Researcher: The starting design is a 63-residue minibinder against a bacterial uracil-DNA glycosylase.

Target: MQINIPQSWHEHLNDEFEKPYFRKLTQFVDDERQKHEVFPPEEDVFSAFQHAPYDNVNVFLLGQDPYHDNNQAHGLCFSVRPGIKPPPSLVNMFKELREDQGCRIPNIGYLVPWADQGILMLNAVLTVRAHQANSHKNHGWETFTDHVIKVVNAKESPVVFVLWGGYAQKKKALIDTTRHTIIESAHPSPLSARNGFFGSRPFSKINQALQAAGKAEIDWQIPDL

Starting binder: SDEEELKIAEAEFEKLMKKKLESNPEESEDLSPSEFEQIFSSDGDEFVEAYIKWYEALLKMNQ

Predicted complex (target, then binder):
């Protein structure tokens, strides 16, 4: 498995790559790629770190696992490649964004512009077997991504943690709320969005927390293709 | 109007979502967003068609 993270993350993550659990995870993912198609492509697995170097992280948005269909996943949670219609959870995010910030609904779901502004957009599980949702869970990715949460929590500057849904909200135990801000609601999935995601105004709350910390606000508008 | 078209498309999308969930094994609170979407991903499925109409109606509201 190709581990292509920026140098700013090396002192925080390199020891994890040497641990037995991560070596087993690497072997599992490599075996899966030998037998199946695995998303995202190998060069994109660590894209969240590439777009948000350690010192640039001001917001942490936690997802669950990558999209499992062709040409969707590229290593950022909720994001799909240009030319792919935004999946329903992302459409719900854009609907709330319009109500919250007055943004136009974009015709793509490519969220690199958000990540480039200091949002670490990280799934708990970083790979998936093609067409088999969440098929790589419980193979060690969660141990690695829990470590990443702890690394970001240890930053001296405030970070805004965005925790949508019950799975992500279990990670609150890893976060020091005397230093960091947690923004939470129901998940944007169509299963839950009407039960507390719509009206939660997460995008303005993120910007309010960033402003209170003396940090640049996020320009949330995704440009059209 | 475009606003009425959006309300109709949104209601149809939600109706079909609930119907799909009722006809599958009991949904779990442990479903990931991707597991949820996998249940609804097939060509020609009325849920997928309703989802497309819903998203297109949202795009029209950009006026």

How does it sit?

Modeller: Every structure and binding effect here is a prediction, with no measurement behind it. The binder's helix 1 lays Phe13, Met17 and Leu21 across the target's Pro88, Pro190 and Leu191, flanked by salt bridges to the target's Lys95 and Arg194. Helix 3 meets the more polar target loops around Asp65, His68 and Asn134. Helix 4 sets aromatic and leucine side chains along the target's Pro86 to Val91 stretch and Ile105.

Researcher: What does Leu16Val+Met61Leu do?

Modeller: It gives a predicted gain and becomes the best design so far. Binder Met61 only grazes the target's Arg98, whereas leucine rests against it, plausibly using the arginine's nonpolar stem. Position 16 has no steady target contact either way, although the edits' effects cannot be separated.

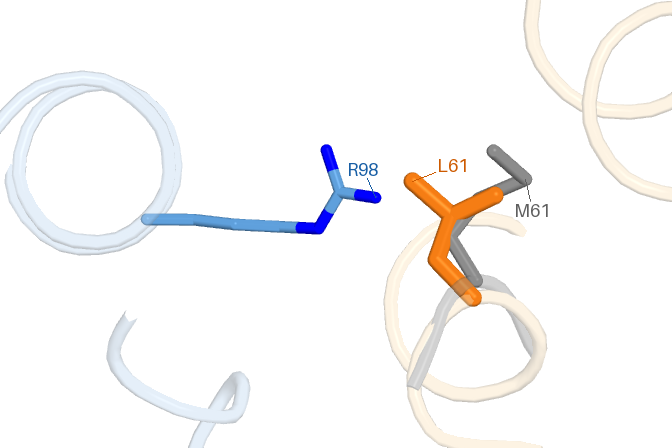
Met61Leu beside target Arg98, with the old side chain gray, the new one orange and target residues blue. The close-ups each come from a single predicted structure, whose polar contacts are dashed; some don't hold up in repeat predictions, and the text doesn't count them.

Researcher: And Ser28Phe+Phe47Asp on top of that?

Modeller: Predicted binding is weaker, so neither is kept. The binder loses light touches from Ser28 to target Leu191 and from Phe47 to target Pro88, and its Leu31 also leaves Leu191. Trading an aromatic ring for a charge may disturb the binder's own packing.

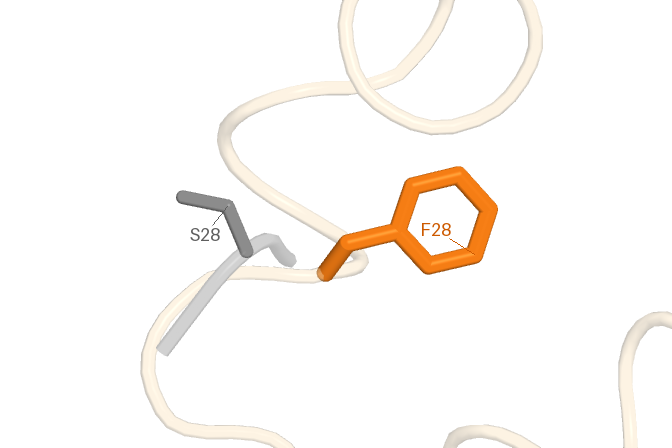
Ser28Phe, with the old binder laid onto the new pose and no target residue near enough to draw.

Researcher: What about Glu14His+Ile52Leu?

Modeller: Predicted affinity is about unchanged, and the edits are dropped. Histidine replaces the salt bridge to target Arg194 with a hydrogen bond and packing, which may compensate. Leucine lies against target Lys85 as isoleucine does.

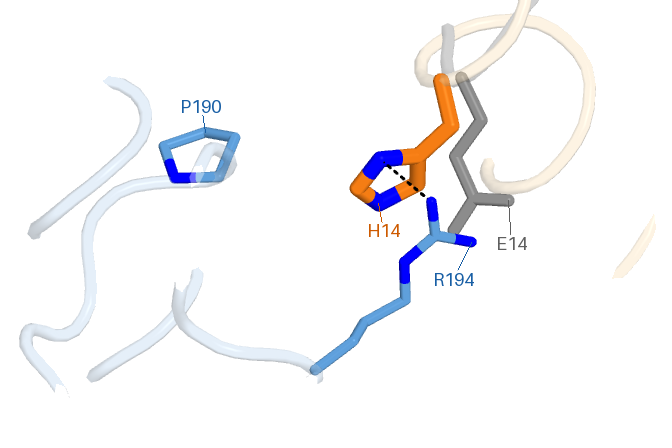
Glu14His with target Pro190 and Arg194.

Researcher: How does Ser34Ile+Ser42Glu fare?

Modeller: Predicted affinity increases, and both edits carry forward. Binder Ser34 hydrogen-bonds to the target's Pro66 and His68; isoleucine gives that up to nestle against the target's Tyr67 and Phe78. Covering those rings may be worth more than polar bonds that compete with water. Position 42 has no steady target contact here, which points to Ile34 without isolating it.

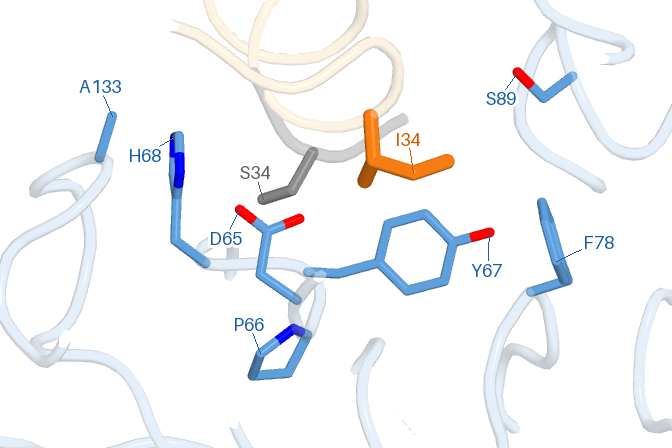
Ser34Ile among target residues including Pro66, Tyr67, His68 and Phe78.

Researcher: What happens with Ile34Val+Asn62Gln?

Modeller: There is a large predicted loss, so the variant is set aside. Valine, one carbon smaller, keeps target Tyr67 but no longer reaches Phe78. Binder Gln62 retains most of asparagine's contacts but loses the bond from its backbone to target Arg104. An underfilled aromatic site is a plausible cause, though either edit could contribute.

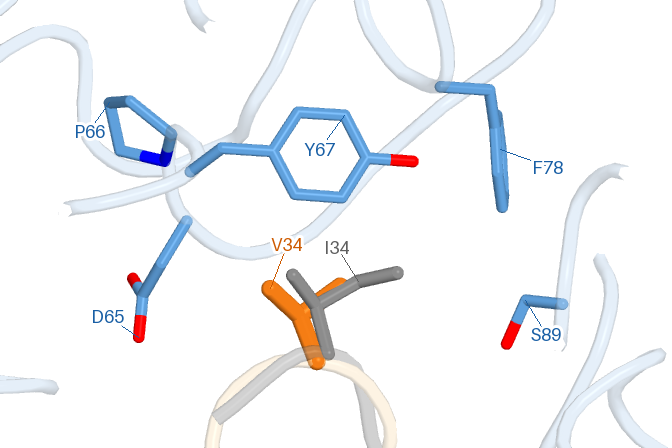
Ile34Val with target residues including Tyr67 and Phe78.

Researcher: And Leu21Ala alone?

Modeller: Predicted binding is stronger, making this the best design so far. The credit belongs to this edit, but the contacts do not readily explain it, since both side chains lean on target Leu191. Elsewhere, the binder's Glu10 gains packing against target Lys95, and its Tyr51 rearranges its contacts around target Lys85.

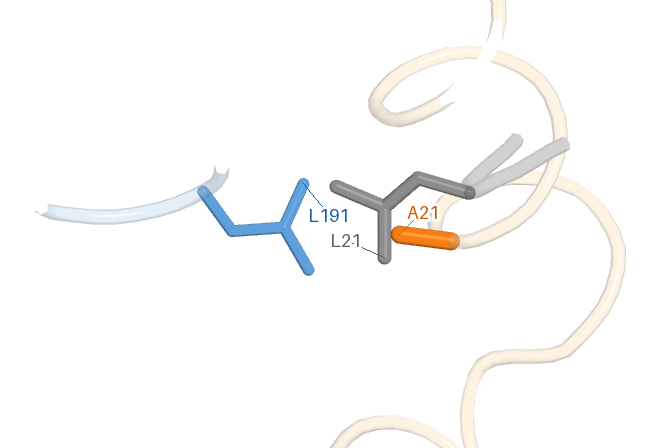
Leu21Ala beside target Leu191.

Researcher: What comes of Asp30Pro+Glu42Asn?

Modeller: Predicted affinity decreases sharply, and neither edit stays. The backbone of binder Asp30 hydrogen-bonds to target Asn134, and proline loses that contact. Proline has no amide hydrogen and restricts the backbone, which might also explain why nearby Ser32 loses its bond to target Asp65. Neither residue at binder position 42 makes steady contact.

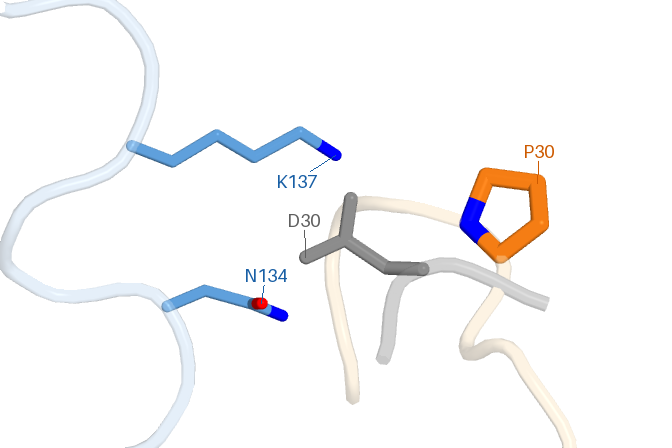
Asp30Pro with target Asn134 and Lys137.

Researcher: How about Asp43Lys+Trp54Tyr?

Modeller: Predicted binding is much the same, so the best design so far stands. Binder Trp54 covers the target's Pro88, Val91 and Asn92. Tyrosine keeps Val91, exchanges Pro88 for Lys95 and hydrogen-bonds to Asn92, apparently an even trade. Binder position 43 stays out of steady contact.

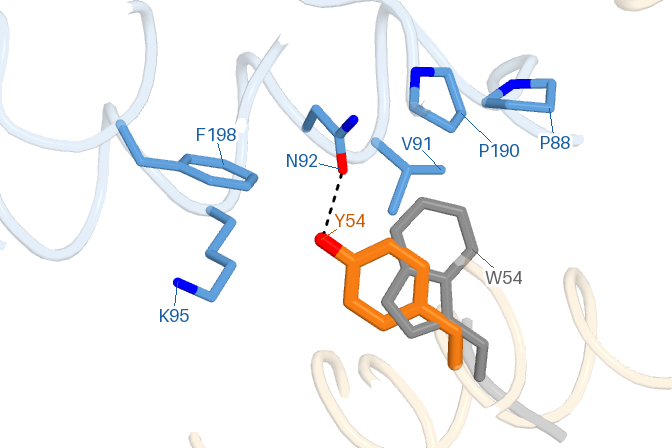
Trp54Tyr with target residues including Pro88, Val91, Asn92 and Lys95.

Researcher: What does Phe13Tyr+Tyr51Trp give?

Modeller: A large predicted loss, and both are discarded. Tryptophan actually spreads over more of the target's Lys85 to Pro88 loop. However, binder Phe13 sits firmly on target Pro88 and Pro190, which tyrosine only brushes. Its hydroxyl may suit these nonpolar rings poorly, though the bulkier Trp51 could also carry a cost.

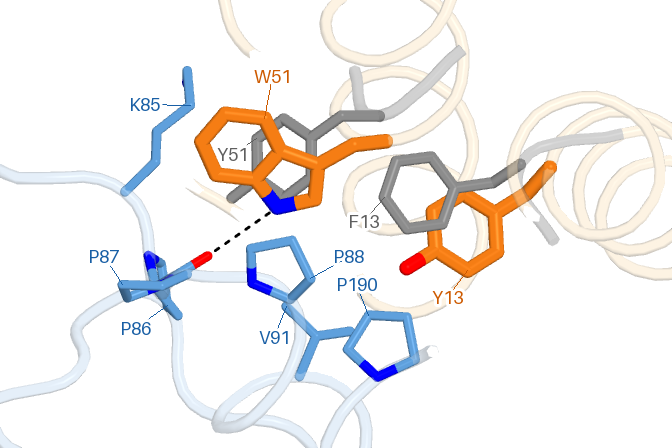
Tyr51Trp and Phe13Tyr with target Lys85 to Pro88, Val91 and Pro190.

Researcher: And Leu31Ser+Glu37Ser?

Modeller: Predicted affinity decreases, so these are not kept. Binder Glu37 lies against target Pro88 and Ser89, hydrogen-bonding to the latter's backbone and side chain; the shorter serine touches target His68 instead. Binder position 31 loses its packing with target Ala133 and Asn134. The pose shifts, suggesting that one or both original residues help position the binder.

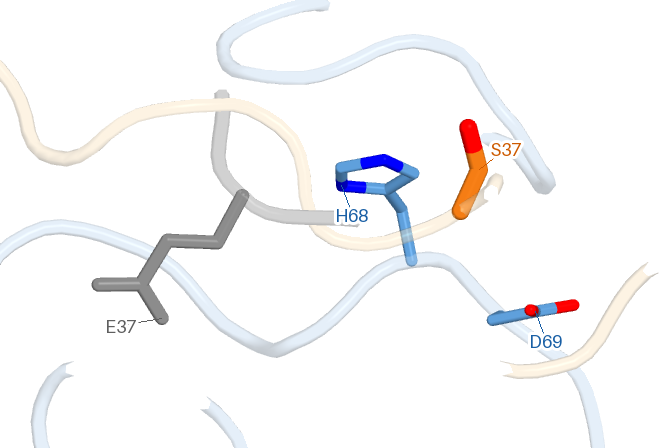
Glu37Ser with target His68 and Asp69, the old binder laid onto the new pose.

Researcher: Where does Phe13Tyr+Asn62Glu land?

Modeller: Predicted binding is far weaker, and the variant is dropped. Binder Glu62 gains a salt bridge to target Arg98 but loses the hydrogen bonds to target Arg104 and Ile105. Tyrosine again only skims the target's Pro88 and Pro190. Its presence in both large losses casts suspicion on it, without isolating it.

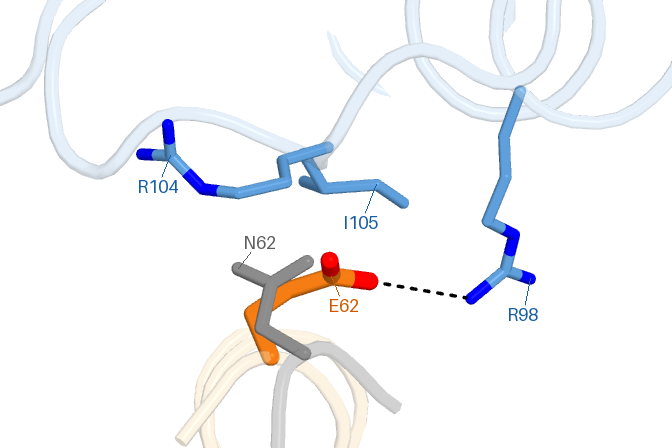
Asn62Glu with target Arg98, Arg104 and Ile105.

Researcher: What about Phe13Glu+Gln38Tyr?

Modeller: This brings a large predicted loss and is not adopted. Glutamate swaps the packing against the target's prolines for a salt bridge to its Arg194, while the binder's Glu10 and Glu14 lose theirs to that arginine, so the added charge may merely compete. Binder Tyr38 keeps glutamine's packing and its bond to target Gln72, but loses the hydrogen bonds to target His68.

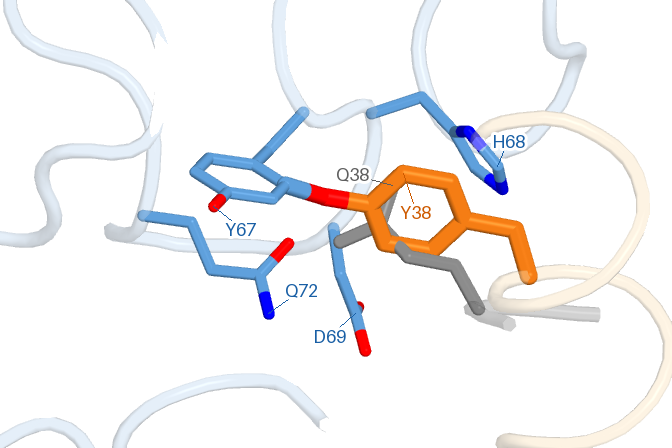
Gln38Tyr with target Tyr67, His68, Asp69 and Gln72.

Researcher: How does Leu58Arg+Leu59Pro do?

Modeller: Predicted affinity decreases greatly, so the leucines stay. Between them they cover the target's Lys95, Ile105 and Asn107. The variant cannot be placed reliably, leaving its contacts unknown. Proline may disrupt helix 4, and arginine would bring positive charge near the target's lysine.

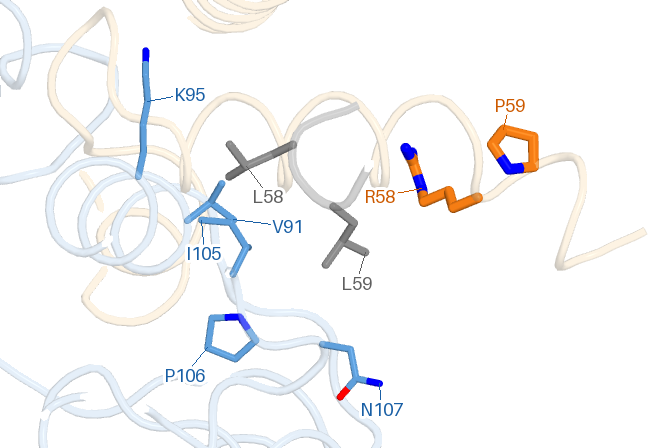
Leu58Arg+Leu59Pro laid onto the earlier design's pose, with target residues including Lys95, Ile105 and Asn107.

Researcher: And Lys18Met+Asn62Asp?

Modeller: There is no clear change in predicted binding, and neither carries forward. Binder position 18 only grazes target Leu191 either way. Aspartate loses the bond to target Arg104 and forms a salt bridge to Arg98, as glutamate does, but it keeps the hydrogen bond to the target's Ile105 backbone, which may help it break even.

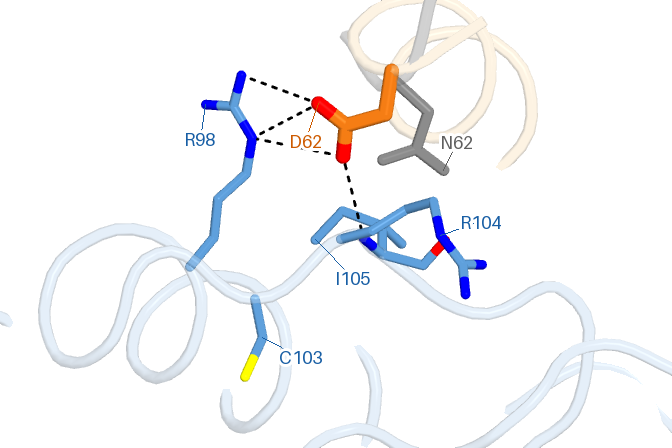
Asn62Asp with target Arg98, Cys103, Arg104 and Ile105.

Researcher: What follows from Phe36Ser+Glu42Asp?

Modeller: Predicted binding is much weaker, and both are left behind. Binder Phe36 presses against target Leu191, whereas serine hardly reaches it, probably leaving nonpolar surface uncovered. Position 42 shows no steady contact before or after, though its edit cannot be ruled out as a cause.

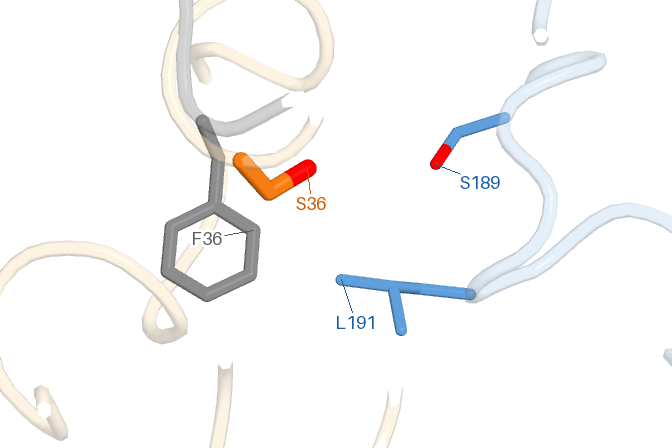
Phe36Ser with target Ser189 and Leu191.

Researcher: What does Ser28Ala+Ser41Leu do?

Modeller: It yields a predicted gain, and both edits are kept. Binder Ser41 has no steady target contact, but leucine reaches target Pro88, while alanine gives up a faint touch on target Leu191. Extra nonpolar cover on the proline is a plausible reason, and both new residues also favor helices more than serine does.

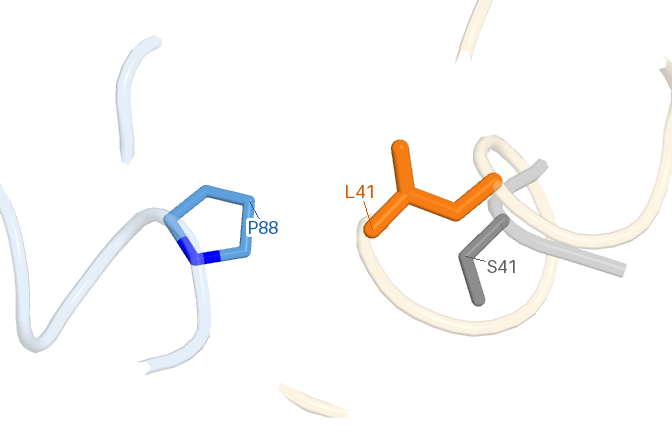
Ser41Leu beside target Pro88.

Researcher: Which design is best overall?

Modeller: The one carrying Leu16Val+Leu21Ala+Ser28Ala+Ser34Ile+Ser41Leu+Ser42Glu+Met61Leu. Its predicted binding is far stronger than the starting design's, and its interface is modelled with confidence.

Final binder: SDEEELKIAEAEFEKVMKKKAESNPEEAEDLSPIEFEQIFLEDGDEFVEAYIKWYEALLKLNQ

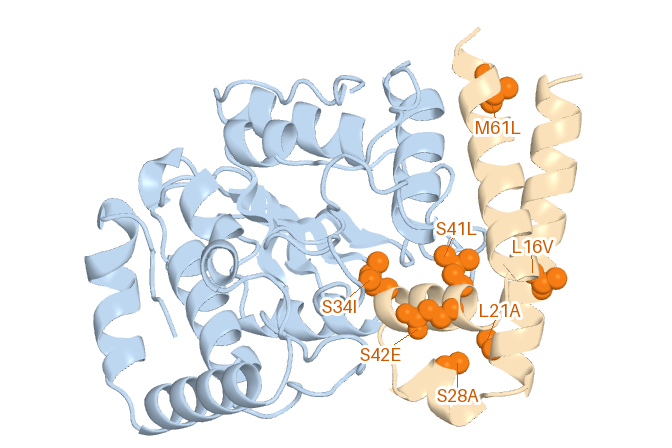
The final complex, with the target pale blue, the binder pale orange and side chains that differ from the start as orange spheres.

Researcher: So what does this target want from a binder?

Modeller: The predictions favor nonpolar cover over the target's Pro88, Pro190 and Leu191, supplied by the binder's Phe13, Met17, Phe36, Leu41, Tyr51 and an aromatic residue at 54, with alanine preferred over leucine at 21. They also favor isoleucine at 34, long enough to reach target Tyr67 and Phe78, and leucines at 58, 59 and 61 along target Ile105 and Arg98.

Polar contacts surround that packing in the favored design. The binder's Glu10 and Glu14 pair with target Lys95 and Arg194, its Glu37 bonds to target Ser89, and its Gln38 to target His68 and Gln72. Its Glu42 also bonds to His68 in the final model, and asparagine or aspartate at 62 reaches the target's Ile105 backbone.

Since most edits come in pairs, the cautions are inferences. The predictions disfavor a hydroxyl or charge at binder position 13, smaller side chains at 34, 36 or 37, and proline at 30 or 59. They also argue against gaining a salt bridge at the expense of packing against the target's prolines.